Supplementary Note: Sequential paired mutations in an antibody Fv modelled against a DUF3263 domain-containing protein from Microbacteriaceae

The target was the DUF3263 domain-containing protein from Microbacteriaceae, of which the sequence shown may be a single domain.

Target sequence: MVAQPQYSSSPGDDLPEREQRILAFERQWWRHVGAKEDAIRSEFGLSAARYYQLLNAVIDLPAAVRHDPMLVRRLLRARDARTSARAAREFRTLPHDQESND

Starting design, heavy and light variable domains, each chain numbered sequentially from its first residue: VH: QVHLVQSGAEVKKPGASVKVSCKASGYTLTYGSMHWVRQAPGQRLEWMGWIMLLFGITRYSQKFQDRVTITRDTSASTAYMELSSLRSEDTAVYYCALEILLDDDGLSNIWGQGTMVTVSS VL: DIVMTQSPDSLAVSLGERATINCKSSQNLYNERYVINMLAWYQQKPGQPPKLLFYWASNRASGVPDRFSGSGSGTDFTLTISSLQAEDVAVYYCHQEGYAPETFGGGTKVEIK

All structures here are models, and every effect on binding is a computed judgement drawn from how a structure prediction model rated the interface, not a laboratory measurement.

Trial 1 combined light Arg33→Tyr and light Ile36→Leu, both in CDR-L1 of the starting design. Arg33 lay against target Tyr52 and Arg82, with a backbone hydrogen bond to Arg82 and its own positive charge close to that arginine. Ile36 rested on target Trp29. In silico, the pair should raise affinity for the target, and it became the parent. Tyr33 kept both neighbours and the backbone bond, and Leu36 stayed on Trp29. A likely reason is that an uncharged aromatic ring held the same surface without repelling Arg82.

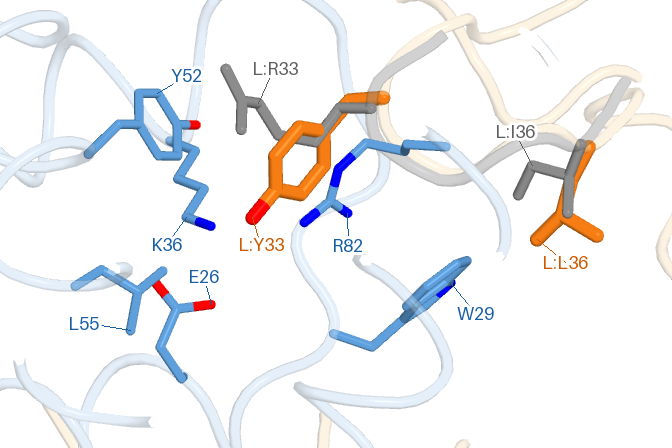
Light Arg33→Tyr and light Ile36→Leu, with the old side chains in gray, the new ones in orange and target residues including Trp29, Tyr52 and Arg82 in blue. Each close-up shows one of several predicted models, with close polar atoms joined by dashes; the text counts only contacts that most of the models share.

Trial 2 combined heavy Tyr27→Phe (CDR-H1) and light Glu102→Ala (CDR-L3). Tyr27 had no lasting contact with the target. Light Glu102 formed a salt bridge with target Arg31 and both hydrogen-bonded to and lay against His32. If these mutations were engineered into the binder, the target was predicted to find it an essentially unchanged partner, and the parent was retained. Ala102 only grazed Arg31 and His32. Heavy Glu99 and light Glu97 also paired with Arg31 in the parent, which may be why the loss of one acid was tolerated.

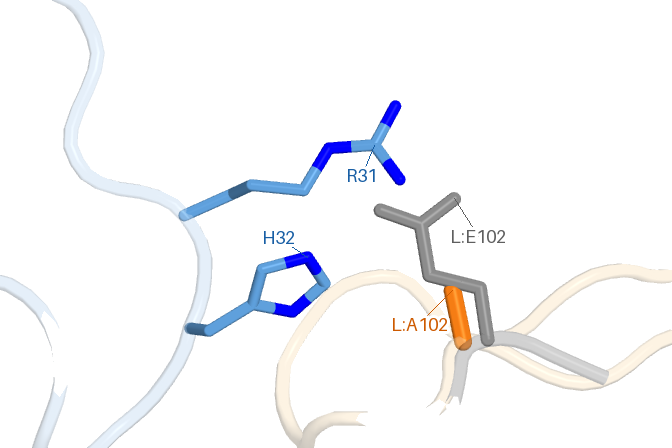
Light Glu102→Ala beside target Arg31 and His32.

Trial 3 combined heavy Glu99→His (CDR-H3) and light Ala100→Ile (CDR-L3). Glu99 made a salt bridge with target Arg31, and Ala100 lay against His32. Here the two mutations kept predicted binding steady, and the parent stood. His99 replaced the salt bridge with a hydrogen bond to Arg31, while Ile100 remained on His32. Retained polar contact with Arg31 is a plausible explanation, again with other acids nearby.

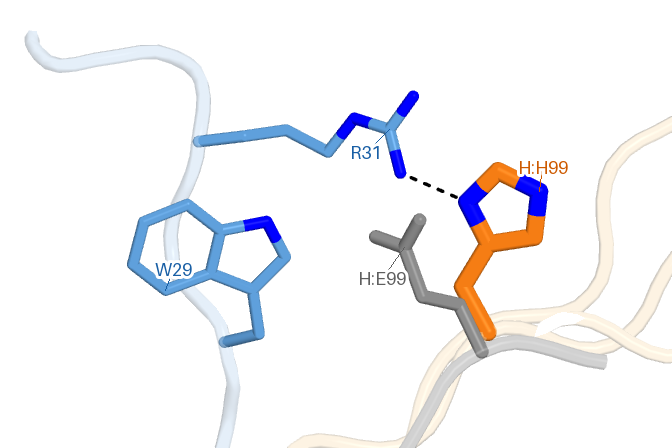
Heavy Glu99→His beside target Trp29 and Arg31.

Trial 4 combined heavy Leu102→Glu (CDR-H3) and light Glu102→Asp (CDR-L3). Heavy Leu102 made only slight contact with target Arg74. Light Glu102 held Arg31 through a salt bridge and His32 through a hydrogen bond and side-chain contact. With both mutations, modelled binding held steady, and the parent was unchanged. Heavy Glu102 still made only slight contact with Arg74. Light Asp102 kept the salt bridge and the hydrogen bond but no longer lay against His32, as might be expected of a shorter side chain with the same charge.

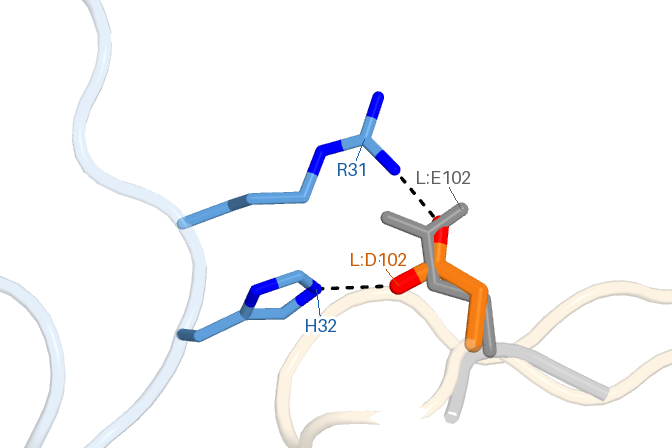
Light Glu102→Asp beside target Arg31 and His32.

Trial 5 combined heavy Leu102→Gly (CDR-H3) and light Glu97→Gln (CDR-L3). Heavy Leu102 was at the fringe of target Arg74, and light Glu97 both lay against Arg31 and formed a salt bridge with it. For this variant, predicted target affinity was higher than the parent's, so both mutations were carried forward with those of trial 1. Gln97 stayed against Arg31 and gained a backbone hydrogen bond to His32, while Gly102 remained near Arg74. Arg31 still had two acidic partners, heavy Glu99 and light Glu102, so a neutral residue at light 97 may have cost little. The pair was not separated, and neither mutation can be credited alone.

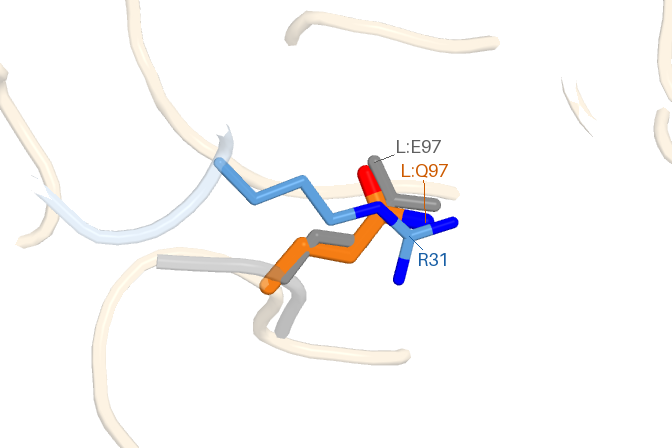
Light Glu97→Gln beside target Arg31.

Trial 6 combined light Met38→Leu (CDR-L1) and light Gly98→Leu (CDR-L3). Met38 lay against target Trp29 and Arg31, and Gly98 just reached Arg31 and His32. The flag on this pair was a predicted loss of affinity, and the parent was kept. Leu38 touched the same two residues, and Leu98 gained contact and a backbone-to-backbone hydrogen bond with Val33. The listed contacts therefore do not explain the decline.

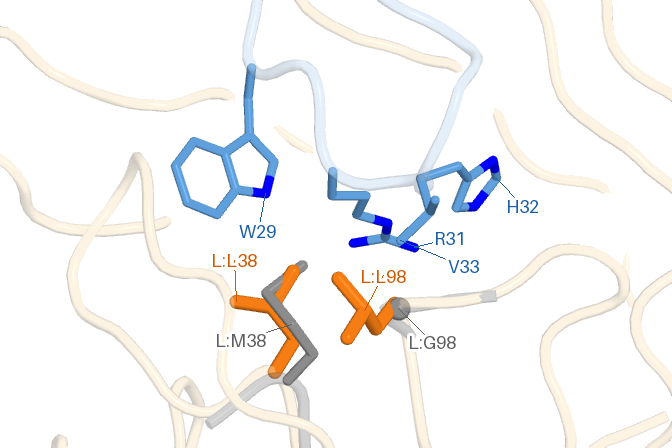
Light Met38→Leu and light Gly98→Leu beside target Trp29, Arg31, His32 and Val33.

Trial 7 combined heavy Phe55→Gly (CDR-H2) and heavy Leu101→Ser (CDR-H3). Phe55 sat among target Ala24, Phe25, Gln28 and Glu43, and Leu101 covered Trp29 and Arg74. In silico, the pair should lower affinity for the target, and the parent was retained. Gly55 had no lasting contact, and Ser101 only grazed Arg27 and Arg74. The likely reason is the loss of nonpolar surface at one or both positions.

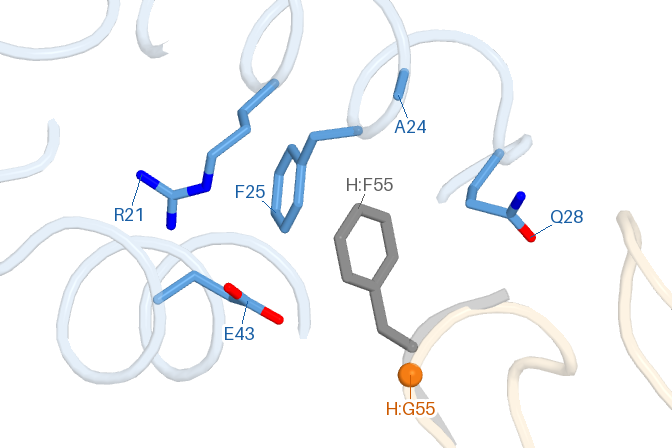
Heavy Phe55→Gly beside target residues including Ala24, Phe25, Gln28 and Glu43.

Trial 8 combined heavy Gly32→Tyr (CDR-H1) and light Gln97→Trp (CDR-L3). Gly32 made a backbone hydrogen bond to target Gln28. Gln97 lay against Arg31 and had a backbone hydrogen bond to His32. If the pair were engineered into the binder, the target was predicted to find it a looser partner, and the parent stood. The modelled pose shifted. Tyr32 only skimmed Gln28, and Trp97 kept Arg31 but not the bond to His32. Two much bulkier side chains may have disturbed the fit, though the trial cannot say which mattered more.

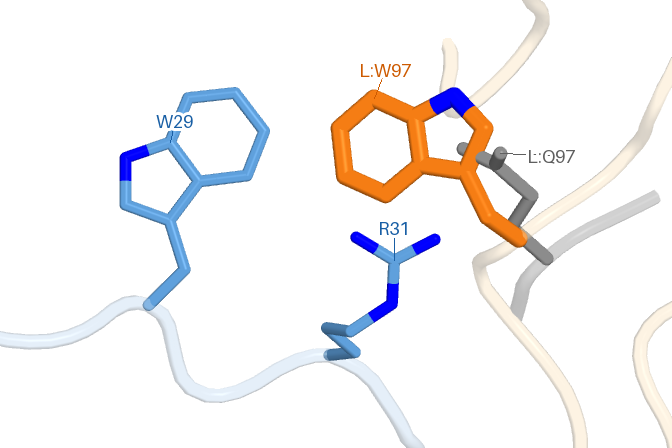
Light Gln97→Trp beside target Trp29 and Arg31.

Trial 9 combined heavy His35→Ser (CDR-H1) and light Tyr30→Lys (CDR-L1). His35 lay against target Arg31, while Tyr30 was only marginally in contact with Ala85. Here the two mutations lowered predicted binding, and the parent was kept. Ser35 hydrogen-bonded to Arg31, and Lys30 had no lasting contact. Light Gln97 also lost its contacts with Arg31 and His32. Serine offers less surface than histidine, which may have contributed.

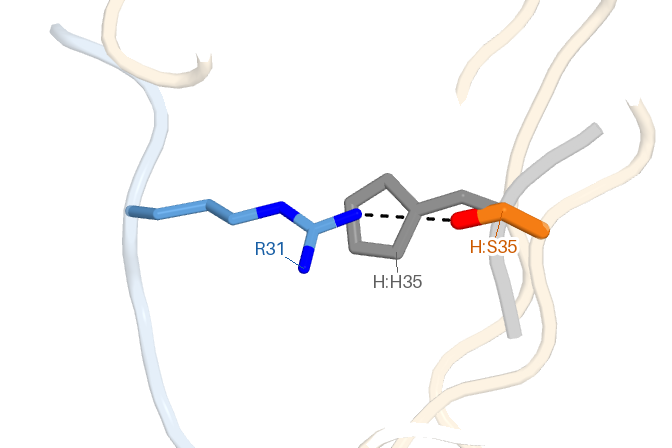
Heavy His35→Ser beside target Arg31.

Trial 10 combined heavy Tyr31→Asp (CDR-H1) and light Tyr99→Gln (CDR-L3). Tyr31 lay against target Arg27, and Tyr99 was at the margin of His32. With this pair, predicted binding improved, and both mutations joined the parent. Asp31 gave up the contact with Arg27 but hydrogen-bonded to Gln28. Gln99 remained marginal to His32. The new polar contact with Gln28 is a plausible source of the gain, although the contribution of Gln99 was not isolated.

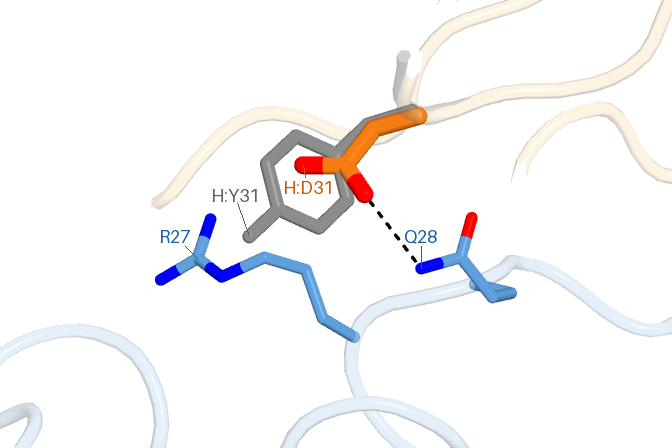
Heavy Tyr31→Asp beside target Arg27 and Gln28.

Trial 11 combined heavy Met34→Leu (CDR-H1) and light Gly98→Leu (CDR-L3). Met34 had no lasting target contact, and Gly98 just reached Arg31 and His32. For this variant, modelled target affinity was lower than the parent's, and the parent did not change. Leu34 still had no lasting contact and Leu98 remained marginal, so the contacts offer no explanation.

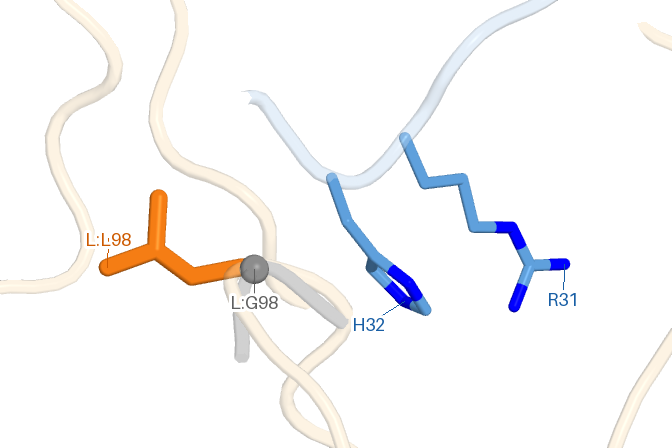
Light Gly98→Leu beside target Arg31 and His32.

Trial 12 combined heavy Asp31→Thr (CDR-H1) and light Met38→Leu (CDR-L1). Asp31 hydrogen-bonded to target Gln28, and Met38 lay against Trp29 and Arg31. The flag on this pair was a predicted loss of affinity, and the parent was retained. Thr31 only brushed Gln28, and Leu38 kept Trp29 but not Arg31. The missing hydrogen bond to Gln28 may account for part of the loss.

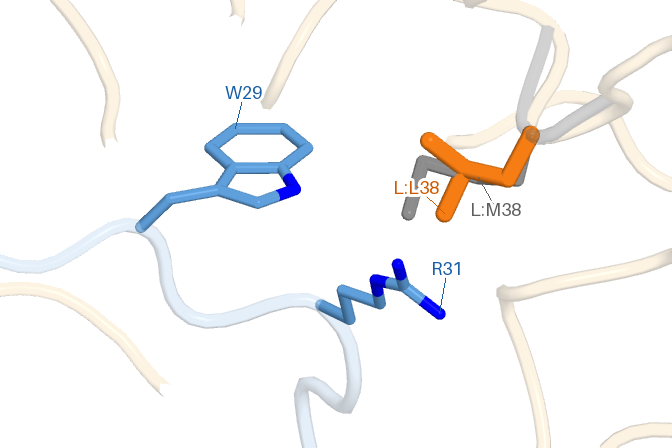
Light Met38→Leu beside target Trp29 and Arg31.

Trial 13 combined heavy Gly32→Leu (CDR-H1) and light Glu102→Thr (CDR-L3). Gly32 made its backbone hydrogen bond to target Gln28. Glu102 held Arg31 by a salt bridge and His32 by a hydrogen bond, and lay against both. In silico, the pair should lower affinity for the target by a large margin, and the parent stood. The pose shifted, Leu32 only skimmed Gln28, and Thr102 had no lasting contact. Loss of the charged contact may have contributed. However, alanine at light 102 had been tolerated in an earlier parent, so that loss alone is an uncertain explanation.

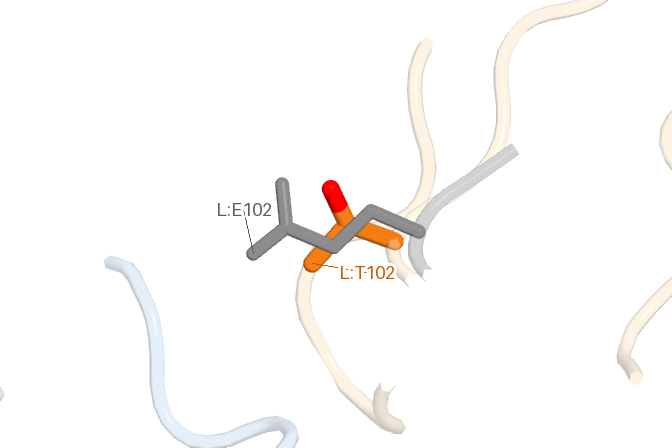
Light Glu102→Thr, with the old binder laid onto the new pose and no target residue close enough to be drawn.

Trial 14 combined heavy Gly102→Tyr and heavy Leu107→Thr, both in CDR-H3. Gly102 was on the edge of target Arg74, and Leu107 lay against Trp29. If the pair were engineered into the binder, the target was predicted to find it a far looser partner, and the parent was kept. Neither new residue had a lasting contact. The loss of a greasy side chain from Trp29 is a likely contributor, but the effect of Tyr102 cannot be separated from it.

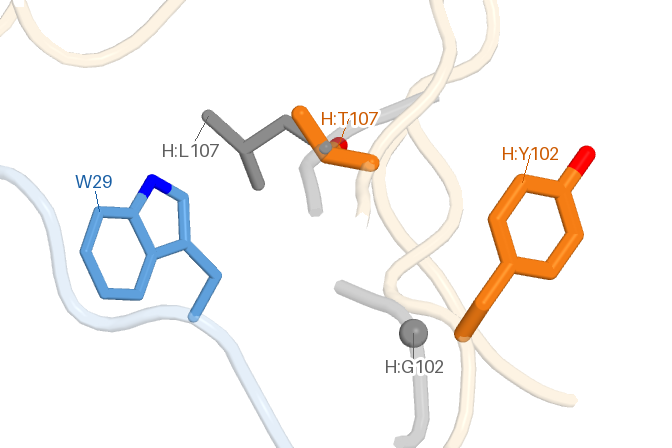
Heavy Leu107→Thr and heavy Gly102→Tyr beside target Trp29.

Trial 15 combined heavy Phe55→Ala (CDR-H2) and heavy Asp104→Trp (CDR-H3). Phe55 sat among target Ala24, Phe25, Gln28 and Glu43, and Asp104 was only marginally in contact with Arg77. Here the mutations strongly lowered predicted binding, and the parent was unchanged. Ala55 only grazed Gln28, while Trp104 lay against Met70. The hydrogen bonds from heavy Asp31 and Gly32 to Gln28 also disappeared. Alanine was probably too small to replace the phenylalanine surface.

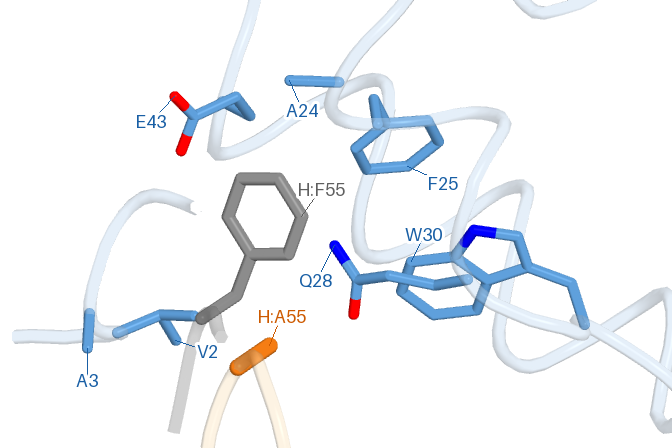
Heavy Phe55→Ala beside target residues including Ala24, Phe25, Gln28 and Glu43.

Trial 16 combined heavy Asn109→Arg (CDR-H3) and light Tyr33→Glu (CDR-L1). Asn109 had no lasting contact. Tyr33 lay against target Tyr52 and Arg82, with a backbone hydrogen bond to Arg82. With both mutations, modelled binding weakened greatly, and the parent was retained. Glu33 formed a salt bridge with Lys36 and a hydrogen bond to Tyr52, but sat near the like-charged Glu37. Arg109 came close to Arg31, also of like charge. These two repulsions may have outweighed the new polar contacts.

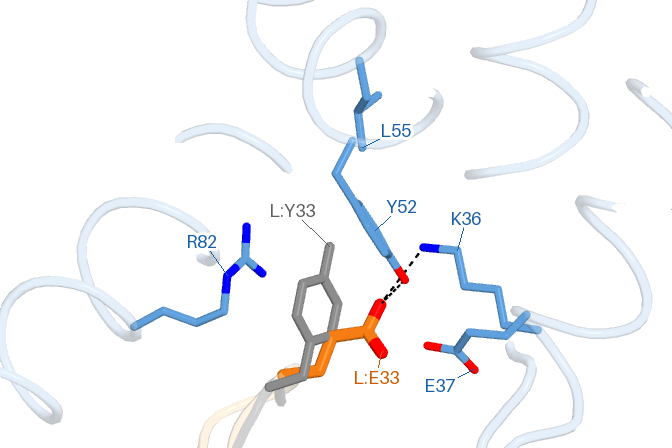
Light Tyr33→Glu beside target Lys36, Glu37, Tyr52, Leu55 and Arg82.

Trial 17 combined heavy Met52→Leu and heavy Phe55→Ile, both in CDR-H2. Met52 lay against target Gln28 and Trp30, and Phe55 against Ala24, Phe25, Gln28 and Glu43. For this variant, predicted target affinity was lower than the parent's, and the parent stood. Leu52 kept its contacts, whereas Ile55 touched Gln28 and Trp30 but no longer Ala24, Phe25 or Glu43. The likely reason is that isoleucine, though nonpolar, did not cover the surface the aromatic ring had filled.

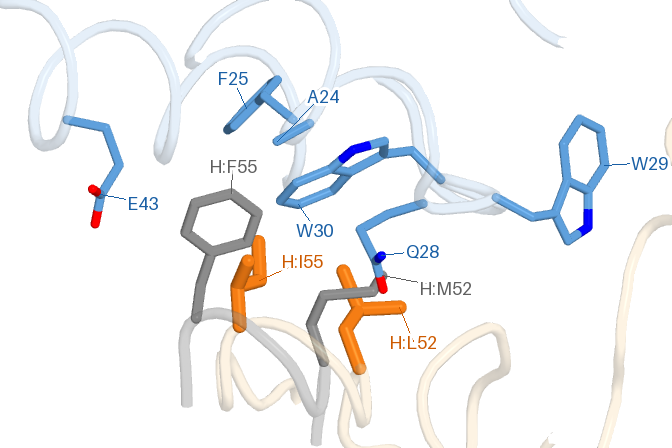
Heavy Phe55→Ile and heavy Met52→Leu beside target residues including Ala24, Phe25, Gln28 and Trp30.

Trial 18 combined heavy Gly32→Arg (CDR-H1) and light Glu32→Thr (CDR-L1). Heavy Gly32 made a backbone hydrogen bond to target Gln28, and light Glu32 was at the margin of Arg82. The flag on this pair was a predicted loss of affinity, and the parent was kept. Arg32 only skimmed Gln28, and the hydrogen bond from heavy Asp31 to Gln28 was lost as well. Thr32 stayed marginal to Arg82. Weaker polar contact with Gln28 is a plausible reason.

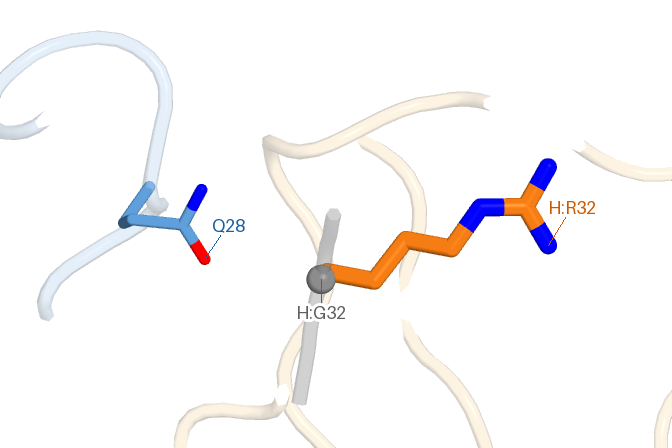
Heavy Gly32→Arg beside target Gln28.

The best design overall was therefore the parent established in trial 10. It carried heavy Tyr31→Asp and Leu102→Gly, with light Arg33→Tyr, Ile36→Leu, Glu97→Gln and Tyr99→Gln. Its predicted affinity was far higher than that of the starting design, although the modelled interface carried only moderate confidence and real binding remains unknown.

Final design: VH: QVHLVQSGAEVKKPGASVKVSCKASGYTLTDGSMHWVRQAPGQRLEWMGWIMLLFGITRYSQKFQDRVTITRDTSASTAYMELSSLRSEDTAVYYCALEILGDDDGLSNIWGQGTMVTVSS VL: DIVMTQSPDSLAVSLGERATINCKSSQNLYNEYYVLNMLAWYQQKPGQPPKLLFYWASNRASGVPDRFSGSGSGTDFTLTISSLQAEDVAVYYCHQQGQAPETFGGGTKVEIK

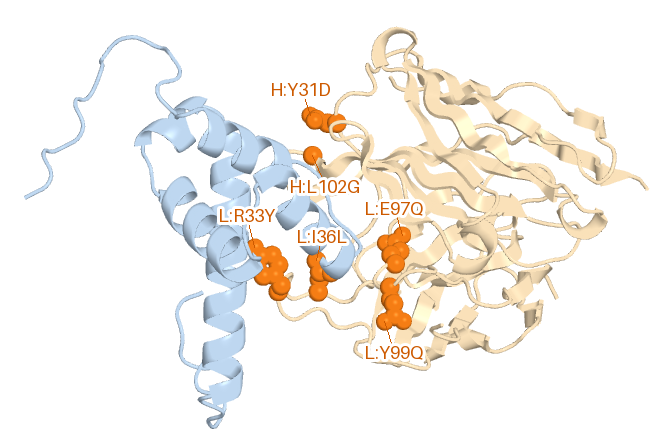
The whole final complex, with the target in pale blue, the binder in pale orange and the side chains that differ from the start as orange spheres.

Taken together, the predictions favored a binder that surrounds the target's Trp29, Trp30, Arg31 and His32 with nonpolar, aromatic and acidic side chains. Heavy position 55 gave the most consistent signal. Phenylalanine was preferred there, and glycine, alanine and isoleucine each appeared in weaker designs, always alongside a second mutation. Nonpolar residues at heavy 101 and 107, facing Trp29, also seemed worth keeping, though each was tested only once and in a pair.

Near Gln28, the predictions favored aspartate at heavy 31 and glycine at heavy 32. Tyrosine, leucine and arginine at heavy 32 all accompanied losses of the backbone hydrogen bond and of predicted affinity. At light 33, near Tyr52 and Arg82, neutral, aromatic tyrosine appeared in better designs than either arginine or glutamate.

Arg31 called for acidic partners, but not at every nearby position. Single replacements at heavy 99 or light 102 were tolerated in the earlier parent, and glutamine at light 97 was part of an improvement. Keeping heavy Glu99 and light Glu102 is the cautious choice, because light Glu102→Thr was part of a severe loss. Positive charge near Arg31 is best avoided.

Light Gly98 and Met38 are also best left alone. Leucine at either position appeared only in weaker designs, for reasons the contacts do not reveal. At heavy 102, glycine was favored, while tyrosine came with a large loss that it shared with Leu107→Thr. Since every trial paired two mutations, these preferences are best treated as hypotheses to be tested one residue at a time.